# Substitutions in a minibinder against a copper(I)-binding protein

The binder covers a patch of β-strands and adjoining loops on a copper(I)-binding protein from Hyphomicrobiales. Glycines and nonpolar side chains make up much of this surface, with exposed backbone and charged residues around them. All structures and outcomes here are computational predictions, presumably sensible estimates but not experimental measurements.

Target sequence: MMPPVEGAKDTRMTKRFAAALLSTLAVGITPSAMAQAPDTFRAGAIVVEAPWSRATPGGAKVGGGYMRITNTGSEPDRLVGGSTVVAEGFEVHRSTVTDGIARMEPVTGGLEIGPGQTVELKPGAMHAMFVNLRQGLKPGETVDGMLVFEKAGALKIAYRVGGIGAQAAPAAANAHQNH

Starting sequence of the 70-residue minibinder: MYKQFKKEAKQLLKLQKEGILNAQTALDKLMKAYWKYSEQVDKDSEEGKQIAKLLKEVVKYFQEQIILEQ

Here is the predicted structure of the unmutated complex.
């Protein structure tokens, strides 16, 4: 009959997105845990999801950037550059093991994303590095950035800054919608 | 906007070829220069396409130079 149109204080449909979350609470943990959509950025066949960073201690000169990159196309692409408003440089690094010692080394020549492939940048693995930070990163901030792909071209993104030591992207959709 | 971006890209190419900037630094500066134009030019316009084409060519060159400078 009538959905709970007046159950919430505000009836605007942008807020009804939260009410839709209420209706999924009876489903259990898997669908409900994914009810908040990750931030998603698209250029051509490239999809970047959940760009995020960690807060930094005062005086830090380096920040980390994390995300998932999916190539939905039939041809390979390559992340060949990037930038942020908060740093002078941008690099991609990966962990390698040489003579039993784990090291982080730059990915030179760009990061390939094959057809249909998803590449994840995450703490302790492959990641973006914001080199020579102009300012520290604080929890709850958003850091504007740019990625450049060899085929898809330039893509503007925004990193959500989580806490020091965060292991996953912060919940972005609720904070963004409330401004 | 293309003419100004081209001038900046040519200056970075010159500085890297002269050894004043290494290729990673030149690439970083190219990305910062591009940012200004990405805010003002429709990427699907003729000017946006010219800028994108030039960006891709210069980025490819600097990435090749980064490998050589290792």
């Amino acid at each position: 009959m009538m959905p709970p149109v007046e159950g919430a204080k505000d009836t605007r449909m942008t807020k009804r997105f939260a009410a839709a979350l209420l209706s999924t609470l009876a489903v259990g943990i898997t669908p409900s845990a994914m009810a908040q959509a990750p931030d998603t950025f698209r250029a051509g066949a490239i999809v970047v999801e959940a760009p995020w960073s960690r807060a930094t201690p005062g005086g830090a000169k380096v920040g980390g950037g994390y995300m998932r990159i999916t190539n939905t196309g039939s041809e390979p692409d390559r992340l060949v550059g990037g930038s942020t408003v908060v740093a002078e440089g941008f690099e991609v690094h990966r962990s390698t093991v040489t003579d039993g010692i784990a090291r982080m080394e730059p990915v030179t020549g760009g990061l390939e994303i094959g057809p249909g492939q998803t590449v994840e940048l995450k703490p302790g693995a492959m990641h973006a590095m914001f080199v020579n930070l102009r300012q520290g990163l604080k929890p709850g901030e958003t850091v504007d950035g740019m990625l450049v792909f060899e085929k898809a071209g330039a893509l503007k993104i925004a990193y959500r800054v989580g806490g020091i030591g965060a292991q996953a992207a912060p919940a972005a959709a609720n904070a963004h919608q409330n401004h | 906007m293309y003419k100004q971006f081209k001038k900046e890209a040519k200056q970075l190419l010159k500085l890297q070829k002269e050894g004043i900037l290494n290729a990673q630094t030149a690439l970083d500066k190219l990305m910062k220069a591009y940012w200004k134009y990405s805010e003002q030019v429709d990427k699907d316009s003729e000017e946006g396409k010219q800028i994108a084409k030039l960006l891709k060519e210069v980025v490819k060159y600097f990435q090749e130079q980064i490998i050589l400078e290792q």

The binder meets the target mainly through helices 2 and 3. Each variant is compared with the parent sequence, meaning the highest-ranked design up to that point.

## Q63H

Binder Q63, on helix 3, rests against target V80 and G109 and hydrogen-bonds to the backbone of both. With histidine here, the variant ranks far lower than the parent sequence and has no reliable binding pose. The stiffer side chain may be unable to bring a polar group to the same backbone atoms.

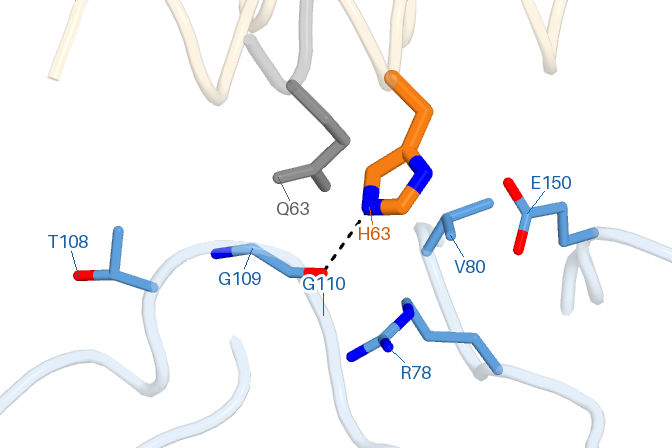
Q63H, with the old side chain in gray, the new one in orange, and target residues including V80, G109 and E150 in blue. Throughout, dashed lines are the polar contacts of just the one model drawn; some don't hold up in repeat predictions, and the text doesn't count them.

## D28E

On helix 2, binder D28 lies against target G89 and hydrogen-bonds to the backbone of F90. Substituting glutamate is predicted to destabilize the complex greatly, and the binder's placement becomes uncertain. Since the charge is unchanged, the extra methylene probably spoils the geometry of a close backbone contact.

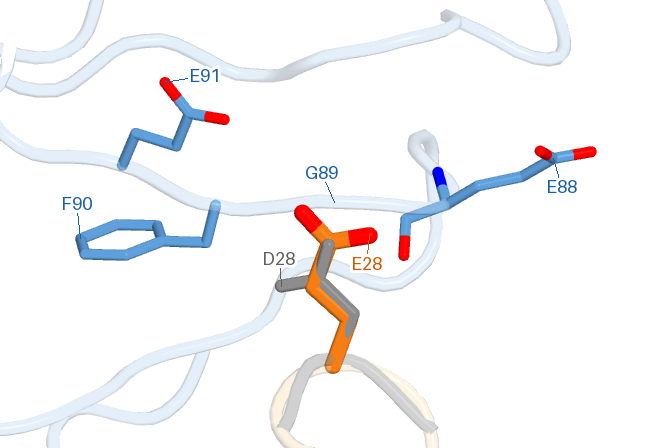
D28E, overlaid on the parent pose beside target E88, G89, F90 and E91.

## W35I

Binder W35, also on helix 2, spreads over target V85, D144, G145, M146 and K156. The isoleucine variant is far inferior by the score. Its contacts cannot be assigned, but a compact branched side chain presumably covers too little of the area spanned by the flat indole.

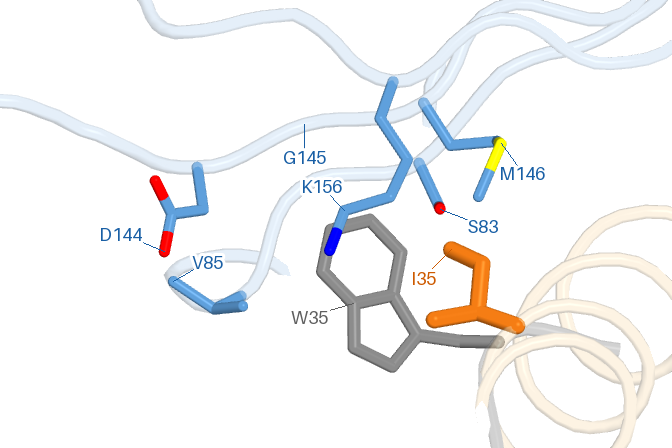
W35I on the parent pose, with target V85, D144, G145, M146 and K156.

## V59M

Methionine replaces binder V59, a helix 3 residue touching target V80. The variant ranks much lower, with no dependable docked arrangement. One plausible reading is that the space beside V80 suits a small nonpolar group and is crowded by a longer one.

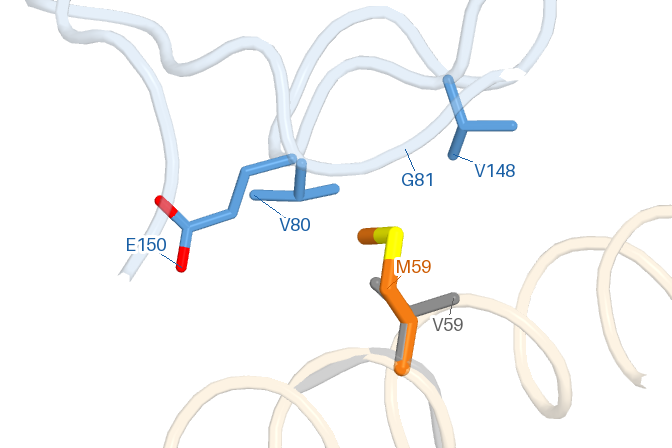
V59M superposed on the parent pose, near target V80, G81, V148 and E150.

## Q63L

Leucine takes the place of binder Q63, whose amide bonds to the backbone of target V80 and G109. By the score this variant is inferior, and its pose is unresolved. Leucine has roughly the bulk of glutamine but no side-chain hydrogen-bonding group, which suggests that filling the space is not enough.

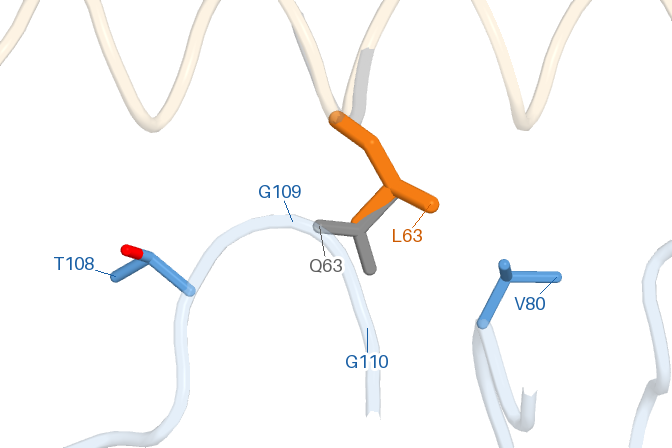
Q63L overlaid on the parent pose, with target V80, T108, G109 and G110.

## Y34F

Binder Y34, on helix 2, leans on target M146 and A154. Phenylalanine, which removes only the hydroxyl, is predicted to destabilize the complex, and no trustworthy pose emerges. The contacts do not explain this, as the tyrosine shows no hydrogen bond to the target.

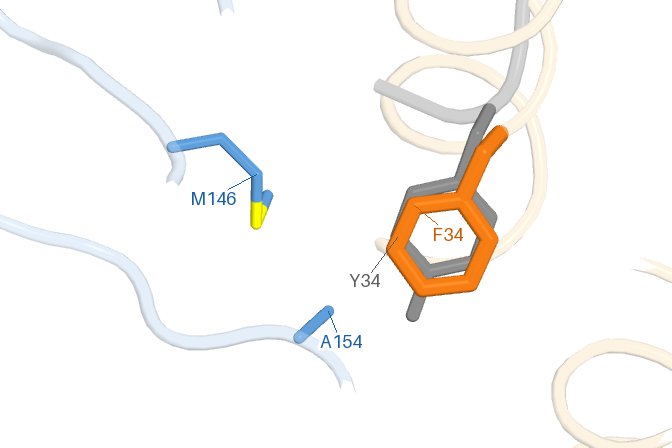
Y34F on the parent pose, beside target M146 and A154.

## W35G

Glycine removes the binder W35 side chain, which reaches from target V85 across D144, G145 and M146 to K156. A far lower rank follows, and the binder cannot be placed with confidence. Lost surface coverage is the likely cause, as with isoleucine, and glycine may also loosen helix 2.

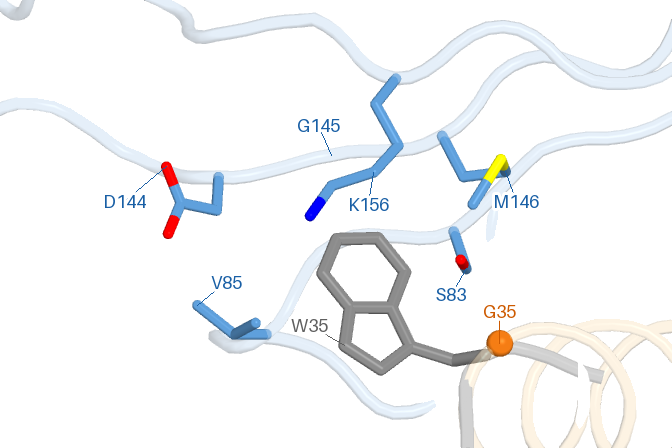
W35G superposed on the parent pose, with target V85, D144, G145, M146 and K156.

## V59F

Phenylalanine is substituted for binder V59, the neighbor of target V80. The prediction is a strongly destabilized complex without a well-defined geometry. Methionine and phenylalanine are both nonpolar and both larger than valine, so limited room would account for the two results.

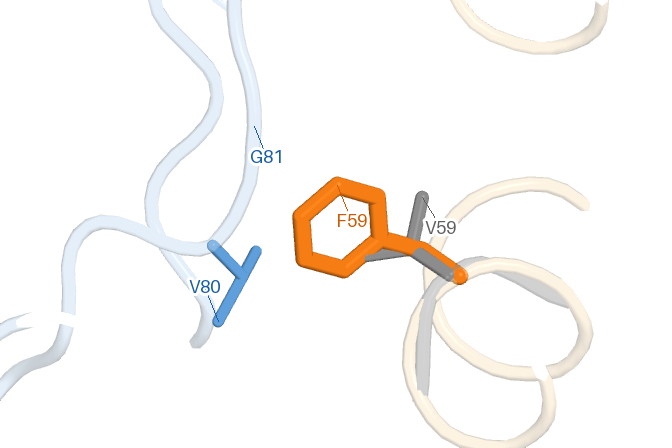
V59F overlaid on the parent pose, next to target V80 and G81.

## D28I

Binder D28, which contacts target G89 and the F90 backbone, becomes isoleucine. This variant is much inferior by the score and yields no credible pose. A branched hydrocarbon cannot accept a hydrogen bond and may leave the target backbone without a polar partner.

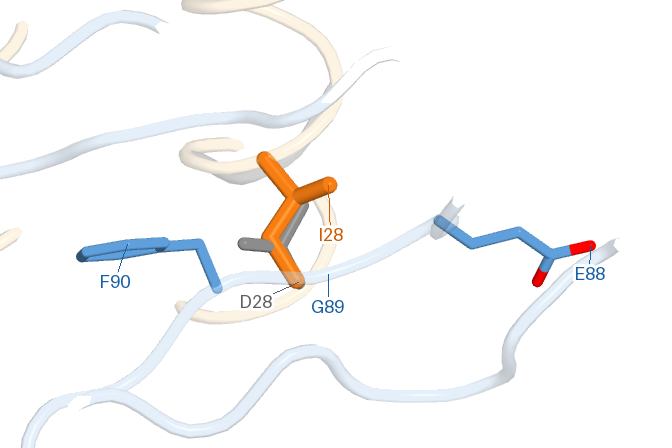
D28I on the parent pose, with target E88, G89 and F90.

## D28Q

Glutamine replaces binder D28 at its contact with target G89 and F90. The variant ranks far below the parent sequence, and its interface is undetermined. Glutamine can form hydrogen bonds, so polarity alone appears insufficient; like glutamate, it may simply be too long.

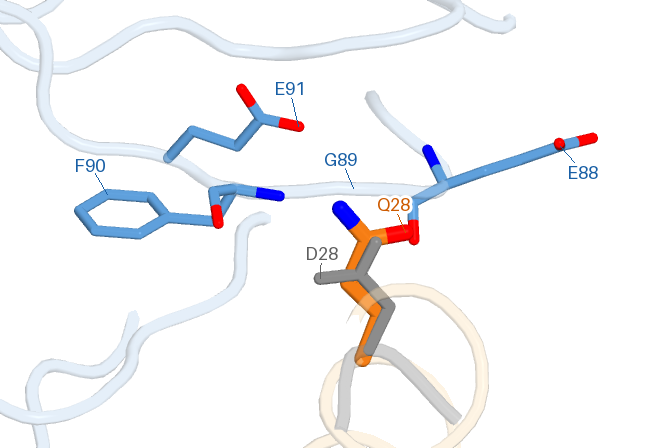
D28Q superposed on the parent pose, near target E88, G89, F90 and E91.

## D28R

Arginine reverses the charge of binder D28, the residue bonded to the backbone of target F90. The substitution is predicted to be highly destabilizing, again with no reliable placement. Taken together, the replacements here suggest that a short carboxylate is what fits against this strand.

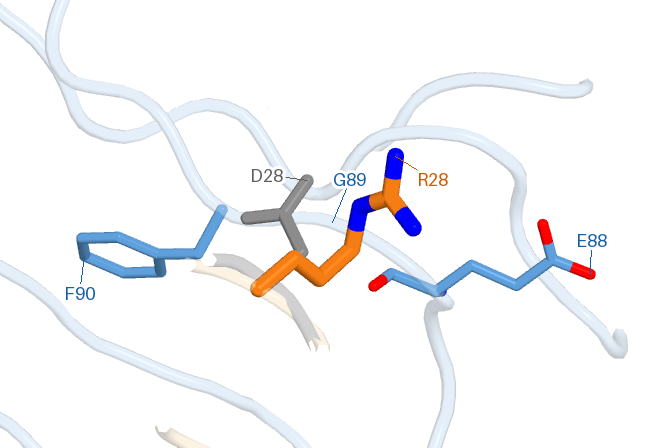
D28R overlaid on the parent pose, beside target E88, G89 and F90.

## Q63W

Tryptophan is placed at binder position 63, where glutamine engages target V80 and G109. By the score it is far inferior, and the pose is too uncertain to interpret. As with histidine, a rigid ring may fit poorly between strand and loop. The starting design is still the parent sequence.

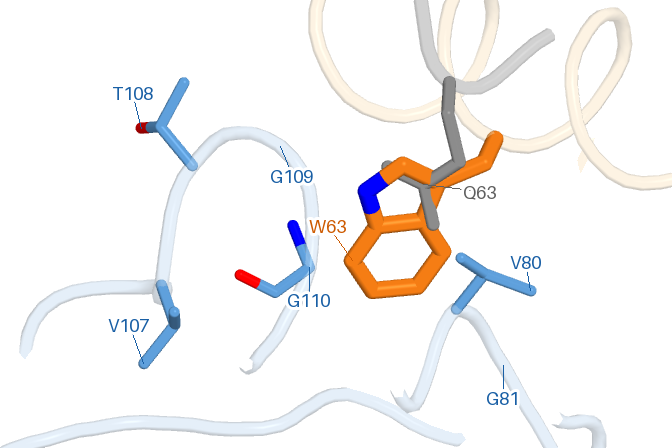
Q63W among target V80, G81, V107, T108, G109 and G110.

## Q63R

Binder Q63, with its hydrogen bonds to the backbone of target V80 and G109, becomes arginine. The variant ranks higher and becomes the parent sequence.

R63 still lies against V80 and G109, and it forms a salt bridge with target E150. It also touches target R78, bringing like charges close. A long, flexible side chain with a polar tip seems to suit this site, and the salt bridge probably outweighs the repulsion. Elsewhere, target S83 gains a hydrogen bond from binder K32 and a contact with binder W35, which may contribute.

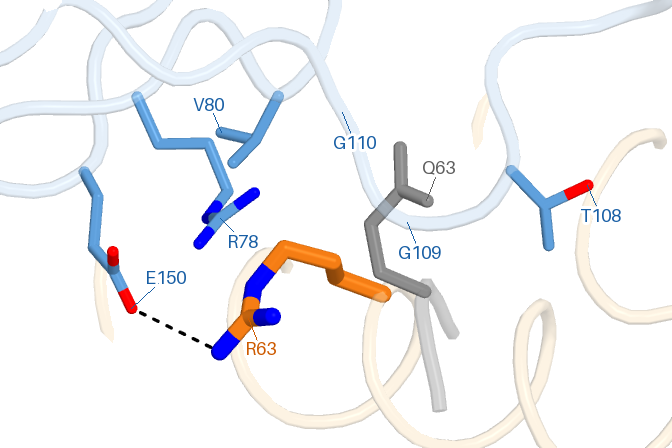
Q63R with target R78, V80, G109 and E150.

## K56M

Methionine replaces binder K56, which reaches from helix 3 to hydrogen-bond with the backbone of target K151. This substitution is predicted to stabilize the complex and is carried forward with Q63R.

M56 gives up the hydrogen bond and settles against target V148 and E150. Covering nonpolar surface may be worth more here than a hydrogen bond for which water can compete.

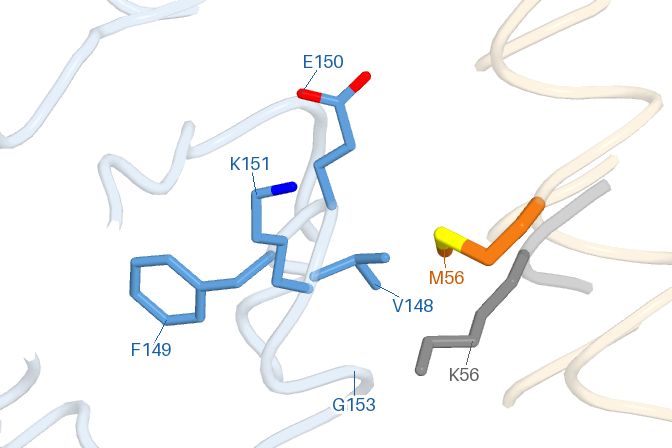
K56M beside target V148, F149, E150, K151 and G153.

## E39F

Binder E39, on helix 2, only grazes target K156. With phenylalanine in its place the variant ranks far lower, so glutamate stays. The ring does make contact with K156, but it removes a negative charge near that lysine. The lost attraction, perhaps together with an exposed nonpolar ring, probably costs more than the added contact returns. A new contact between binder W35 and target T84 does not make up the difference.

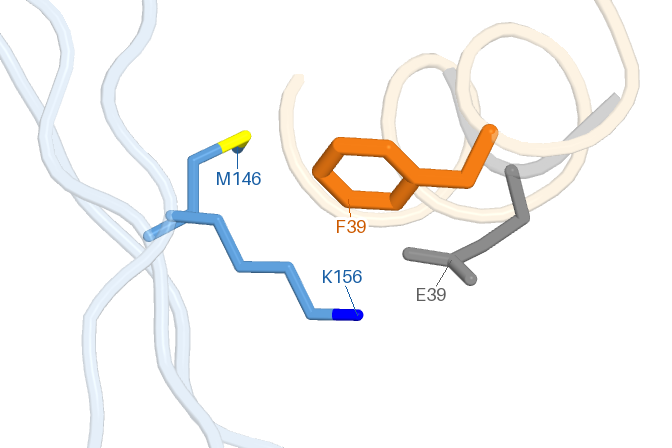
E39F near target M146 and K156.

## R63I

In the current parent sequence, binder R63 contacts target V80 and G109, hydrogen-bonds to the G109 backbone, and pairs with E150 while lying near R78. Changing it to isoleucine is predicted to destabilize the complex severely, leaving no dependable pose, and arginine is kept. Isoleucine can form neither polar interaction, which supports the inference that this position needs both reach and a polar end.

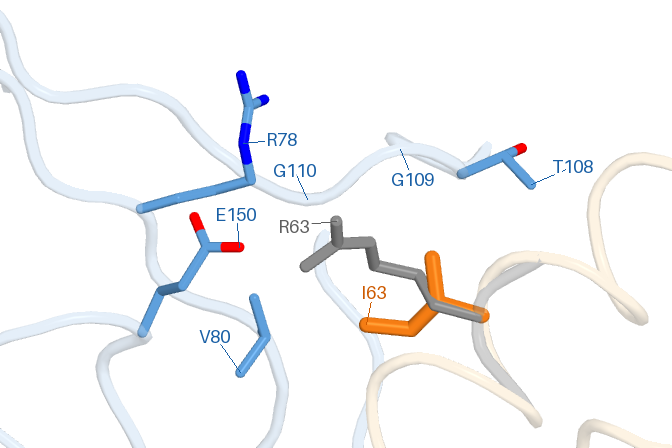
R63I superposed on the parent pose, with target R78, V80, G109 and E150.

## M31V

Binder M31, on helix 2, lies over target G81, G82 and V148. The valine variant is far superior by the score, and the substitution is retained.

V31 keeps the contacts with target G82 and V148, loses G81, and adds S83 and M146. Binder W35 also gains a contact with target T84. Glycines leave the strand surface flat, and a compact side chain may let the helix sit more snugly on it. Valine also has less flexibility to lose on binding than methionine.

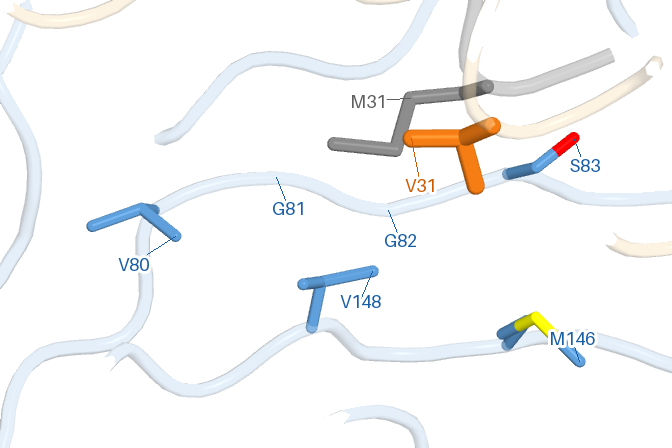
M31V with target G81, G82, S83, M146 and V148.

## M31V, K56M and Q63R together

The best design of the series carries these three substitutions. It ranks far higher than the starting design, and its interface is predicted with confidence.

Final sequence: MYKQFKKEAKQLLKLQKEGILNAQTALDKLVKAYWKYSEQVDKDSEEGKQIAKLLMEVVKYFREQIILEQ

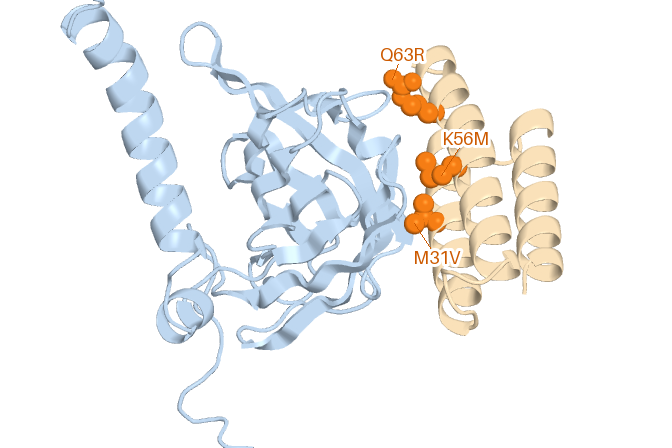
The final complex, with the target in pale blue, the binder in pale orange, and the M31V, K56M and Q63R side chains as orange spheres.

## What this target wants from a binder

The predictions favor a closely fitted nonpolar center. Valine is preferred at binder position 31, over target G82, S83, M146 and V148, and at position 59, beside target V80. Methionine at 56 extends the cover over target V148. Tryptophan at 35 supplies a broad face for the patch around target V85 and G145, and tyrosine at 34 is preferred to phenylalanine, for reasons that remain unclear.

Around this center, the predictions favor polar side chains of the appropriate length. These are a short aspartate at binder position 28 against target G89, an arginine at 63 reaching target E150 and the G109 backbone, and a glutamate at 39, which forms a salt bridge with target K156 in the final model. Binder Q24 and K32 also hydrogen-bond to the target there, although neither is varied.

The changes to avoid, as far as these predictions go, are bulkier residues at 59, methionine in place of valine at 31, smaller residues at 35, longer or nonpolar residues at 28, rings or purely aliphatic side chains at 63, and phenylalanine at 39.